Designing a nanobody against an AcrR family regulator

The target is an AcrR family transcriptional regulator from Sphingomonadales, and the sequence used may be only one domain of it. The binder, a nanobody, sits against a mostly helical surface bordered by loops. All structures and outcomes here are computed predictions, and none comes from an experiment.

Target sequence: MLKQSPVYERKAPTSYHHGNLQTALLNAGLDLLERRGCADLALREVAREVGVSPAAVYRHYASKEALLTAMAVEGFKRLNAEQIEPISNSVVTPVRFAEMGRAYVRFAVRNPALFRLMFSDQIDSSRDASLMFAIEPLTGNIEDAVARLAGPRFSSAMRRKAALRAWSLVHGLSMLMIDGQLRIAHSEIDRMIEAVVDPNHALAI

Starting nanobody: QVQLVESGGGLVQAGGSLRLSCAASGFTFRVRAMAWYRQAPGKEREWVAAIGYSGGNTKYADSVKGRFTISRDNAKNTVYLQMNSLKPEDTAVYYCYVFDGKDYWGQGTQVTVSA

Folding the sequences together gives this model.
Amino acid sequence: MLKQSPVYERKAPTSYHHGNLQTALLNAGLDLLERRGCADLALREVAREVGVSPAAVYRHYASKEALLTAMAVEGFKRLNAEQIEPISNSVVTPVRFAEMGRAYVRFAVRNPALFRLMFSDQIDSSRDASLMFAIEPLTGNIEDAVARLAGPRFSSAMRRKAALRAWSLVHGLSMLMIDGQLRIAHSEIDRMIEAVVDPNHALAI
Amino acid sequence: QVQLVESGGGLVQAGGSLRLSCAASGFTFRVRAMAWYRQAPGKEREWVAAIGYSGGNTKYADSVKGRFTISRDNAKNTVYLQMNSLKPEDTAVYYCYVFDGKDYWGQGTQVTVSA
Repeated sequence: MLKQSPVYERKAPTSYHHGNLQTALLNAGLDLLERRGCADLALREVAREVGVSPAAVYRHYASKEALLTAMAVEGFKRLNAEQIEPISNSVVTPVRFAEMGRAYVRFAVRNPALFRLMFSDQIDSSRDASLMFAIEPLTGNIEDAVARLAGPRFSSAMRRKAALRAWSLVHGLSMLMIDGQLRIAHSEIDRMIEAVVDPNHALAI
Repeated sequence: QVQLVESGGGLVQAGGSLRLSCAASGFTFRVRAMAWYRQAPGKEREWVAAIGYSGGNTKYADSVKGRFTISRDNAKNTVYLQMNSLKPEDTAVYYCYVFDGKDYWGQGTQVTVSA
């Protein structure tokens, strides 16, 4: 319930009371994105969700594009956290490397609108250095996992190539799934992910 | 815990050069992008340059393009900023930066460029 008028006592949104306004606006944008299934939103709608004036929003996000970029940055941060969880212990096995890839695809399936935003042409890392810092761990974590799995047999070039192949697989599968191209029942999604992202082919080079 | 320690600042005449270093520890340096920011007196902190974890993806603010070069040595966990053709407008405290779950900043090193 968004309140922009002081006709009666304005209910402050829960996130405004429990955090800074910038975070509350970000979370409202993410919630709107998920409900709509696309990034077609206006800053005044976000203001309404939080119960603040549009002017208050502009103090934190100068444009719709600035808010969308912050939402993408949050998406990459969440993806990074889920991606590295299976390999957070010191040993990387083919099974744990595959779970890293499966986490990527599961993130995309659970967050289709956010995933599309993150990789859309609306998100331009040349405009915002913070986006570079959010994106770089995505491939860096894969390369590090390949290095830990393959050991000294792989040169830097071989590690980058293996990482690109792994990323291409999980990104391609993610896009096919969220675009509905595989035409599989919702109940079959996890089985398909596990079948395609297979420990036995972790370093297929 | 993450630590970033800048060094190499100082006083230099306009047109001169300085090389800043940032020694990093407490995170997996080789898989994180690094950046330099600066803050002049009375101004907001502004981004200067960034470098990807592999060393090949570099970006620069328009005000420093062609004059500054960011680089890194992943074996030494160190990021560098080579600053050439320095101008009085480059006078600031320079900060090393990384994102590793949250924002981390070094203590800063003062660069002063005299006319």

Residues are numbered sequentially along each chain, with no antibody numbering scheme. The site centres on the target's helical stretch from A129 to D144, where hydrophobic M132 and F133 lie alongside acidic E136, E143 and D144. All three nanobody CDR loops take part, as does framework residue W47. Each step makes one or two replacements in the baseline, meaning the best design so far, and is compared with it.

1. Q: Binder V31 in CDR1 rests against target G140 and D144, while binder I51 in CDR2 only grazes target M132. What do V31→K and I51→H do together? A: Computed binding goes down sharply, and the baseline stands. The variant cannot be placed reliably on the target, so there are no new contacts to read. Lysine may be too long for the spot, or histidine may disturb the nanobody's fold, since position 51 usually points inward. The paired change cannot separate these ideas.

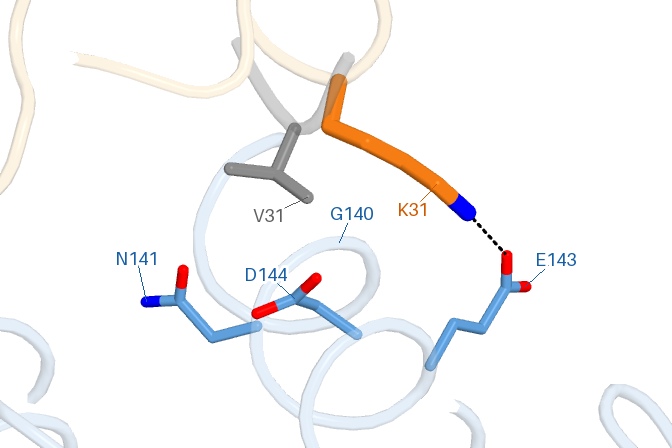
V31→K is shown near target G140, N141, E143 and D144, with the old side chain in gray, the new one in orange and target residues in blue. Throughout, dashed lines are the polar contacts of just the one model drawn; the text goes by what most predictions agree on, which may be fewer bonds.

2. Q: In CDR1, binder A33 lies against target F133 and E136. How does A33→P fare? A: It ranks better and becomes the baseline. Proline keeps those contacts and also reaches target M132 and P137. Its compact ring probably fills this largely nonpolar patch more fully than a methyl group does, and it may stiffen the loop too.

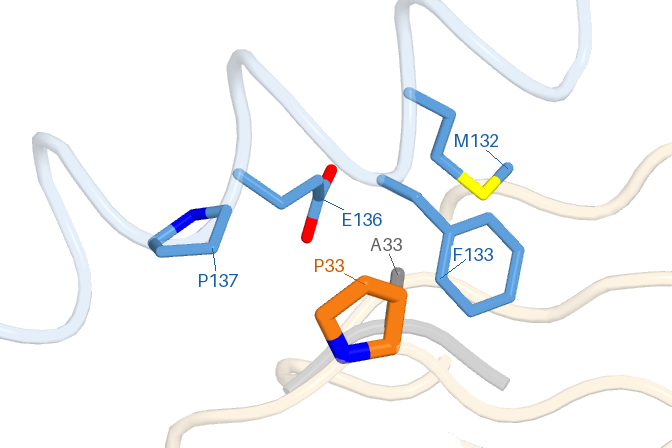
A33→P is shown with target M132, F133, E136 and P137.

3. Q: Binder V31 still sits on target G140 and D144. What happens with V31→L? A: Predicted affinity is much lower, so valine stays. The binder shifts, and leucine touches D144 but no longer G140. Glycine has no side chain and lets a partner come close to the helix, so the longer leucine may spoil a snug fit.

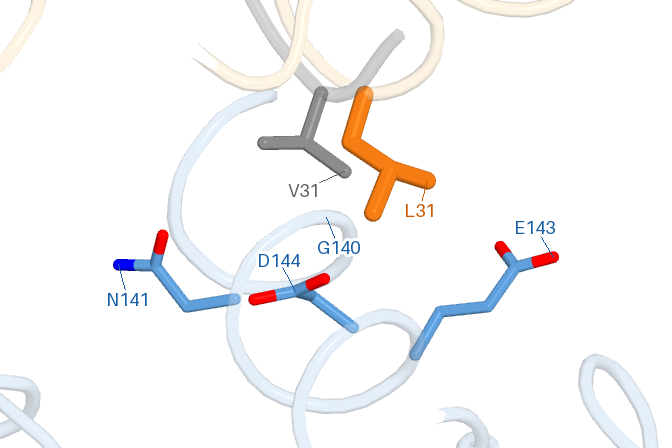
V31→L is shown with target G140, N141, E143 and D144.

4. Q: At the same contact with target G140 and D144, what is the effect of the binder replacement V31→H? A: The variant is a far poorer predicted binder and is dropped. No dependable binding arrangement emerges. Histidine could in principle hydrogen-bond to an aspartate, but its ring seems a poor match for the space that valine occupies.

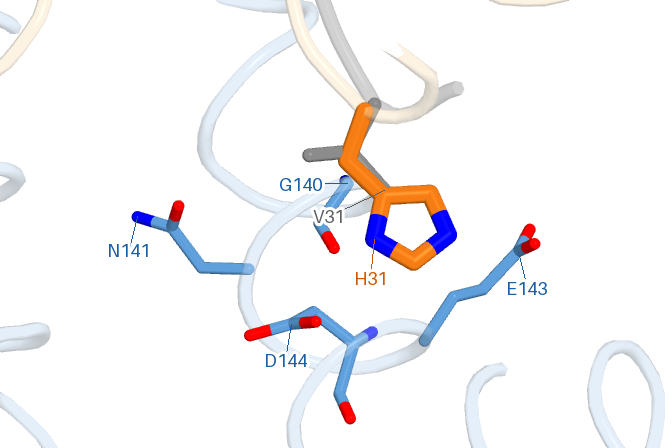
V31→H is shown with target G140, N141, E143 and D144.

5. Q: In CDR2, binder G52 brushes target M132 and E136. Binder Y53 lies across target E136, T139, G140 and E143, with hydrogen bonds to T139, E143 and the G140 backbone, plus a backbone hydrogen bond to E136. What follows from G52→S with Y53→K? A: The pair is superior by the score, and both replacements enter the baseline. S52 settles against M132, while K53 keeps the bonds to E136 and T139 but gives up tyrosine's other contacts. The binder shifts: its T28 now touches and hydrogen-bonds to target D144, and its K59 bonds to the backbone of target S126. Binder R30 loses its salt bridge to D144, and binder R32 and P33 leave target P137. Lysine's charge may suit the acidic surroundings, but the gain could equally come from serine or the new seating.

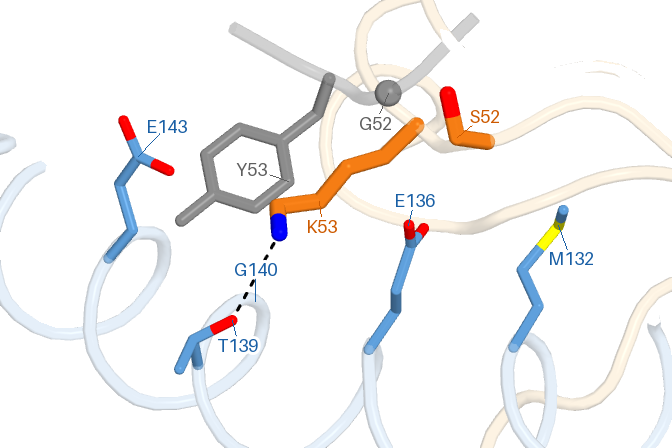
G52→S and Y53→K are shown with target M132, E136, T139, G140 and E143.

6. Q: At the CDR3 loop, binder Y97 leans on target F133, and binder F99 now touches target N80. How do Y97→R and F99→L compare with the baseline? A: They rank far worse, and neither is kept. The prediction gives no trustworthy complex. Putting a charged arginine where two aromatic rings met is a plausible cause, though this step alone cannot clear the leucine.

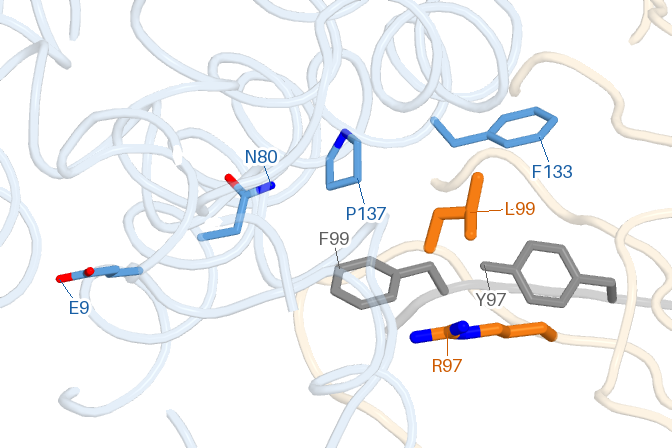
Y97→R and F99→L are shown with target E9, N80, F133 and P137.

7. Q: Binder P33 contacts target M132, F133 and E136, and binder K53 hydrogen-bonds to target E136 and T139. What comes of P33→A with K53→R? A: Computed binding goes down a long way, leaving the baseline unchanged. Alanine touches the same residues as proline. Arginine keeps a bond to T139 and adds salt bridges to target E136 and E143, but the binder moves and its T28 loses the hydrogen bond to target D144. Giving up proline may contribute, in line with step 2, although neither replacement is isolated here. Extra salt bridges do not guarantee a higher rank.

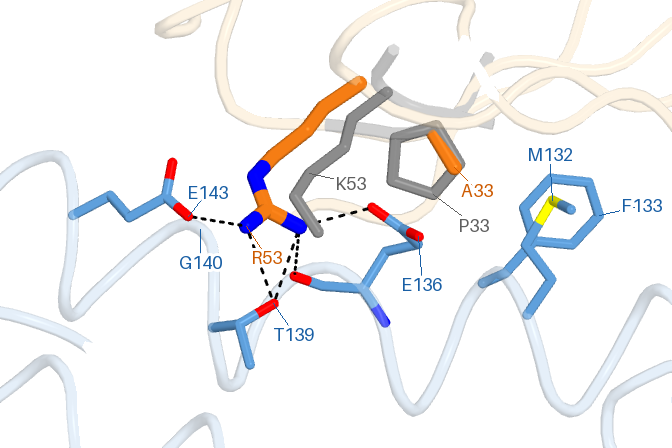
P33→A and K53→R are shown with target M132, F133, E136, T139, G140 and E143.

8. Q: Binder V31 now rests on target G140, and binder P33 on target M132, F133 and E136. What if they trade side chains, as V31→P and P33→V? A: The swap is greatly inferior by the score and is set aside. No reliable placement is found. Proline restricts the backbone, so moving it may reshape CDR1 even though the loop's composition is the same. Either replacement could be responsible.

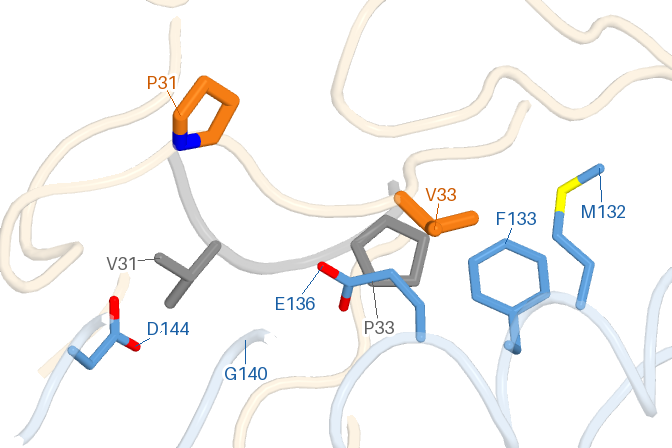
V31→P and P33→V are shown with target M132, F133, E136, G140 and D144.

9. Q: Binder Y97 presses against target F133. Where does Y97→H leave the design? A: Predicted affinity is much lower, and tyrosine remains. Histidine still meets F133, but the binder shifts: its P33 exchanges target M132 for P137, and its F99 picks up target K77. A smaller, more polar ring probably covers the phenylalanine less well, which would also fit the result with arginine.

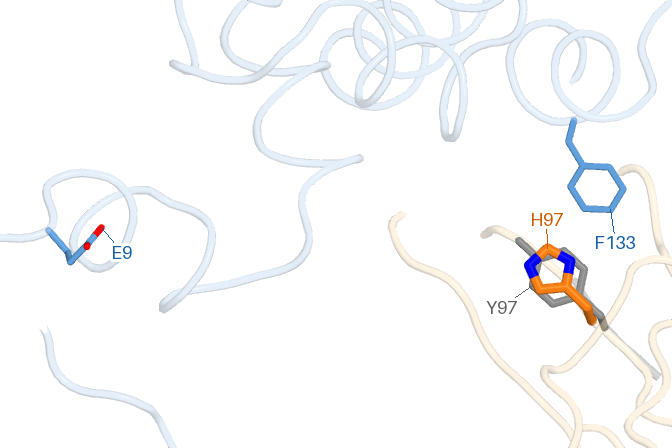
Y97→H is shown with target E9 and F133.

10. Q: Binder M34 in CDR1 makes only glancing contact with target F133. What does M34→Y bring? A: This design ranks far worse and is not carried forward. Tyrosine hardly reaches F133 either. Elsewhere, binder A50 gains target F133 and binder K59 gains target M132, while the bond from binder T28 to target D144 disappears. These changes do not readily explain so large a drop. Position 34 normally faces the nanobody core, where a bulky ring might distort CDR1.

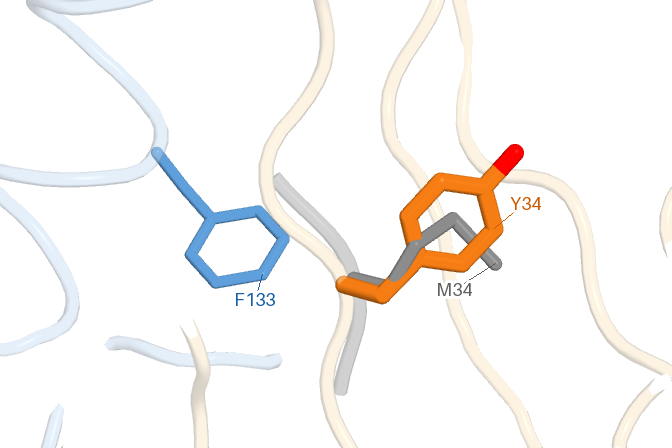
M34→Y is shown with target F133.

11. Q: Returning to binder V31 on target G140, what is the result of V31→S? A: Computed binding goes down, so the baseline keeps valine. Serine stays on G140, and the binder shifts to bring its R32, A50 and K59 against target P137, F133 and M132, respectively. Serine presumably fits the space but offers less nonpolar surface than valine's branched side chain.

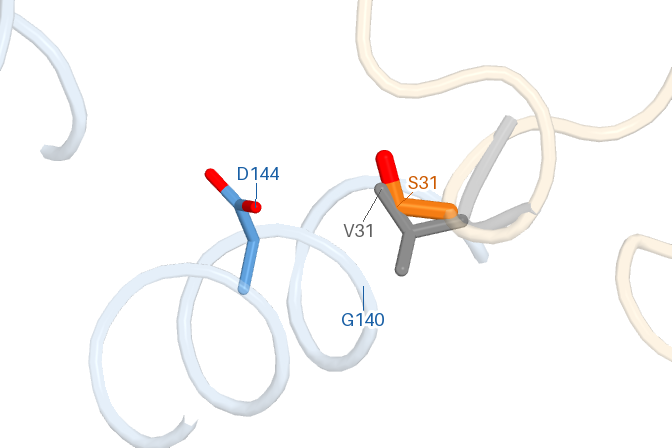
V31→S is shown with target G140 and D144.

12. Q: Binder F99 contacts target N80. How does F99→L do on its own? A: It ranks about the same, and the baseline retains phenylalanine. Leucine only skims target K77 and F133, so an aromatic ring does not seem essential here. This points to Y97→R as the likelier source of the loss in step 6.

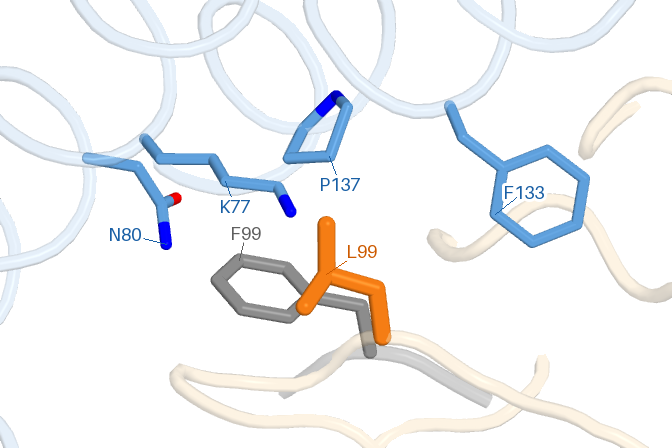
F99→L is shown with target K77, N80, F133 and P137.

13. Q: Binder R30 in CDR1 lies close to target R159, another positive charge, and binder D103 in CDR3 just grazes target A12. What do R30→S and D103→Y do? A: The variant is a better predicted binder and takes over as the baseline. S30 has no lasting target contact, and Y103 lightly touches target Y8, E9 and K77. The binder shifts so that its A50 meets target M132 and its F99 meets target P137, while its T28 keeps the hydrogen bond to target D144 but no longer nestles against it. Relief of charge repulsion is a reasonable explanation, but the tyrosine may contribute as well.

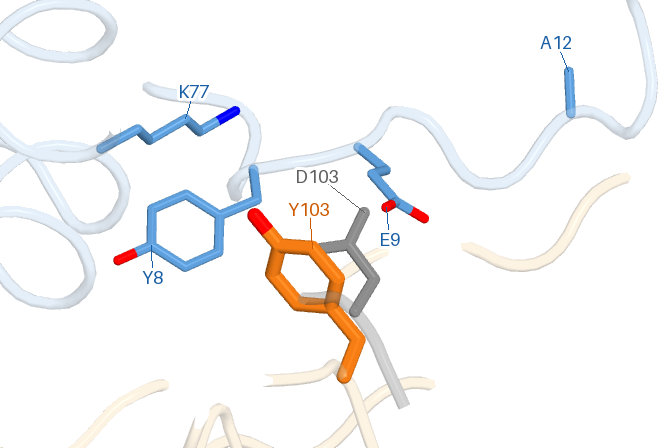
D103→Y is shown with target Y8, E9, A12 and K77.

14. Q: Binder A50 in CDR2 sits against target M132. How does A50→E turn out? A: Predicted affinity is far lower, and alanine is kept. The variant has no convincing docked position. Glutamate would probably crowd the hydrophobic patch and bury a negative charge beside it, with the acidic target D128 also in the vicinity.

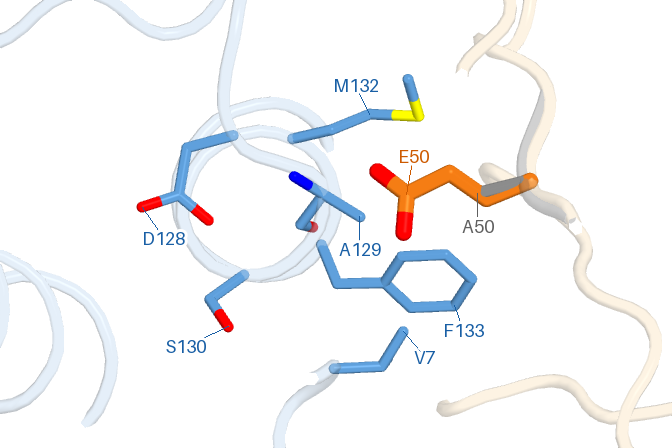
A50→E is laid onto the baseline's pose, with target V7, D128, A129, S130, M132 and F133.

15. Q: Binder V31 now touches target G140 and E143. What happens with V31→G? A: The design is markedly inferior by the score, so valine stays. Its placement on the target is uncertain. Removing the side chain likely leaves a gap over G140 and loosens CDR1. Since both larger and smaller residues rank worse here, valine's size and shape appear to matter.

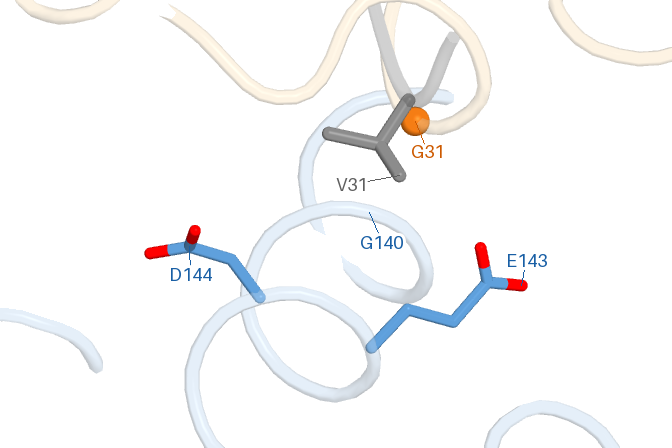
V31→G is shown with target G140, E143 and D144.

The best design overall is the baseline from step 13, which carries R30→S, A33→P, G52→S, Y53→K and D103→Y. It ranks far better than the starting nanobody, and its interface is predicted with confidence.

Final nanobody: QVQLVESGGGLVQAGGSLRLSCAASGFTFSVRPMAWYRQAPGKEREWVAAISKSGGNTKYADSVKGRFTISRDNAKNTVYLQMNSLKPEDTAVYYCYVFDGKYYWGQGTQVTVSA

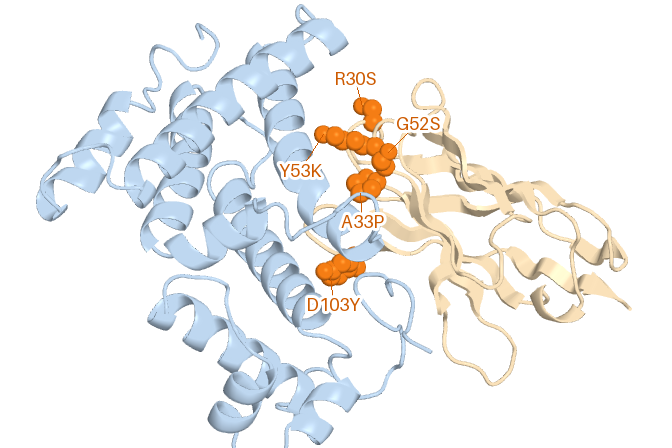
The whole final complex is shown with the target in pale blue, the binder in pale orange and the side chains that differ from the start as orange spheres.

The predictions favor close, largely nonpolar cover for target M132 and F133. Binder P33 spans both, with small A50 and S52 on M132, A35 and aromatic Y97 on F133, and W47 alongside on target A129. Over target G140, the preferred side chain is the short, branched valine at binder position 31. Position 99, near target N80 and P137, seems more tolerant, with leucine roughly matching phenylalanine on an earlier baseline.

Around this centre, the favored design places hydrogen-bonding residues: binder T28 to target D144, R32 to N141, K53 to E136 and T139, and K59 to the S126 backbone. S52 with K53, and S30 with Y103, are supported only as pairs. The predictions argue against departing from valine at binder position 31, bulk at 34, an acidic side chain at 50, and histidine or probably arginine at 97. A positive charge next to target R159 may also be worth avoiding.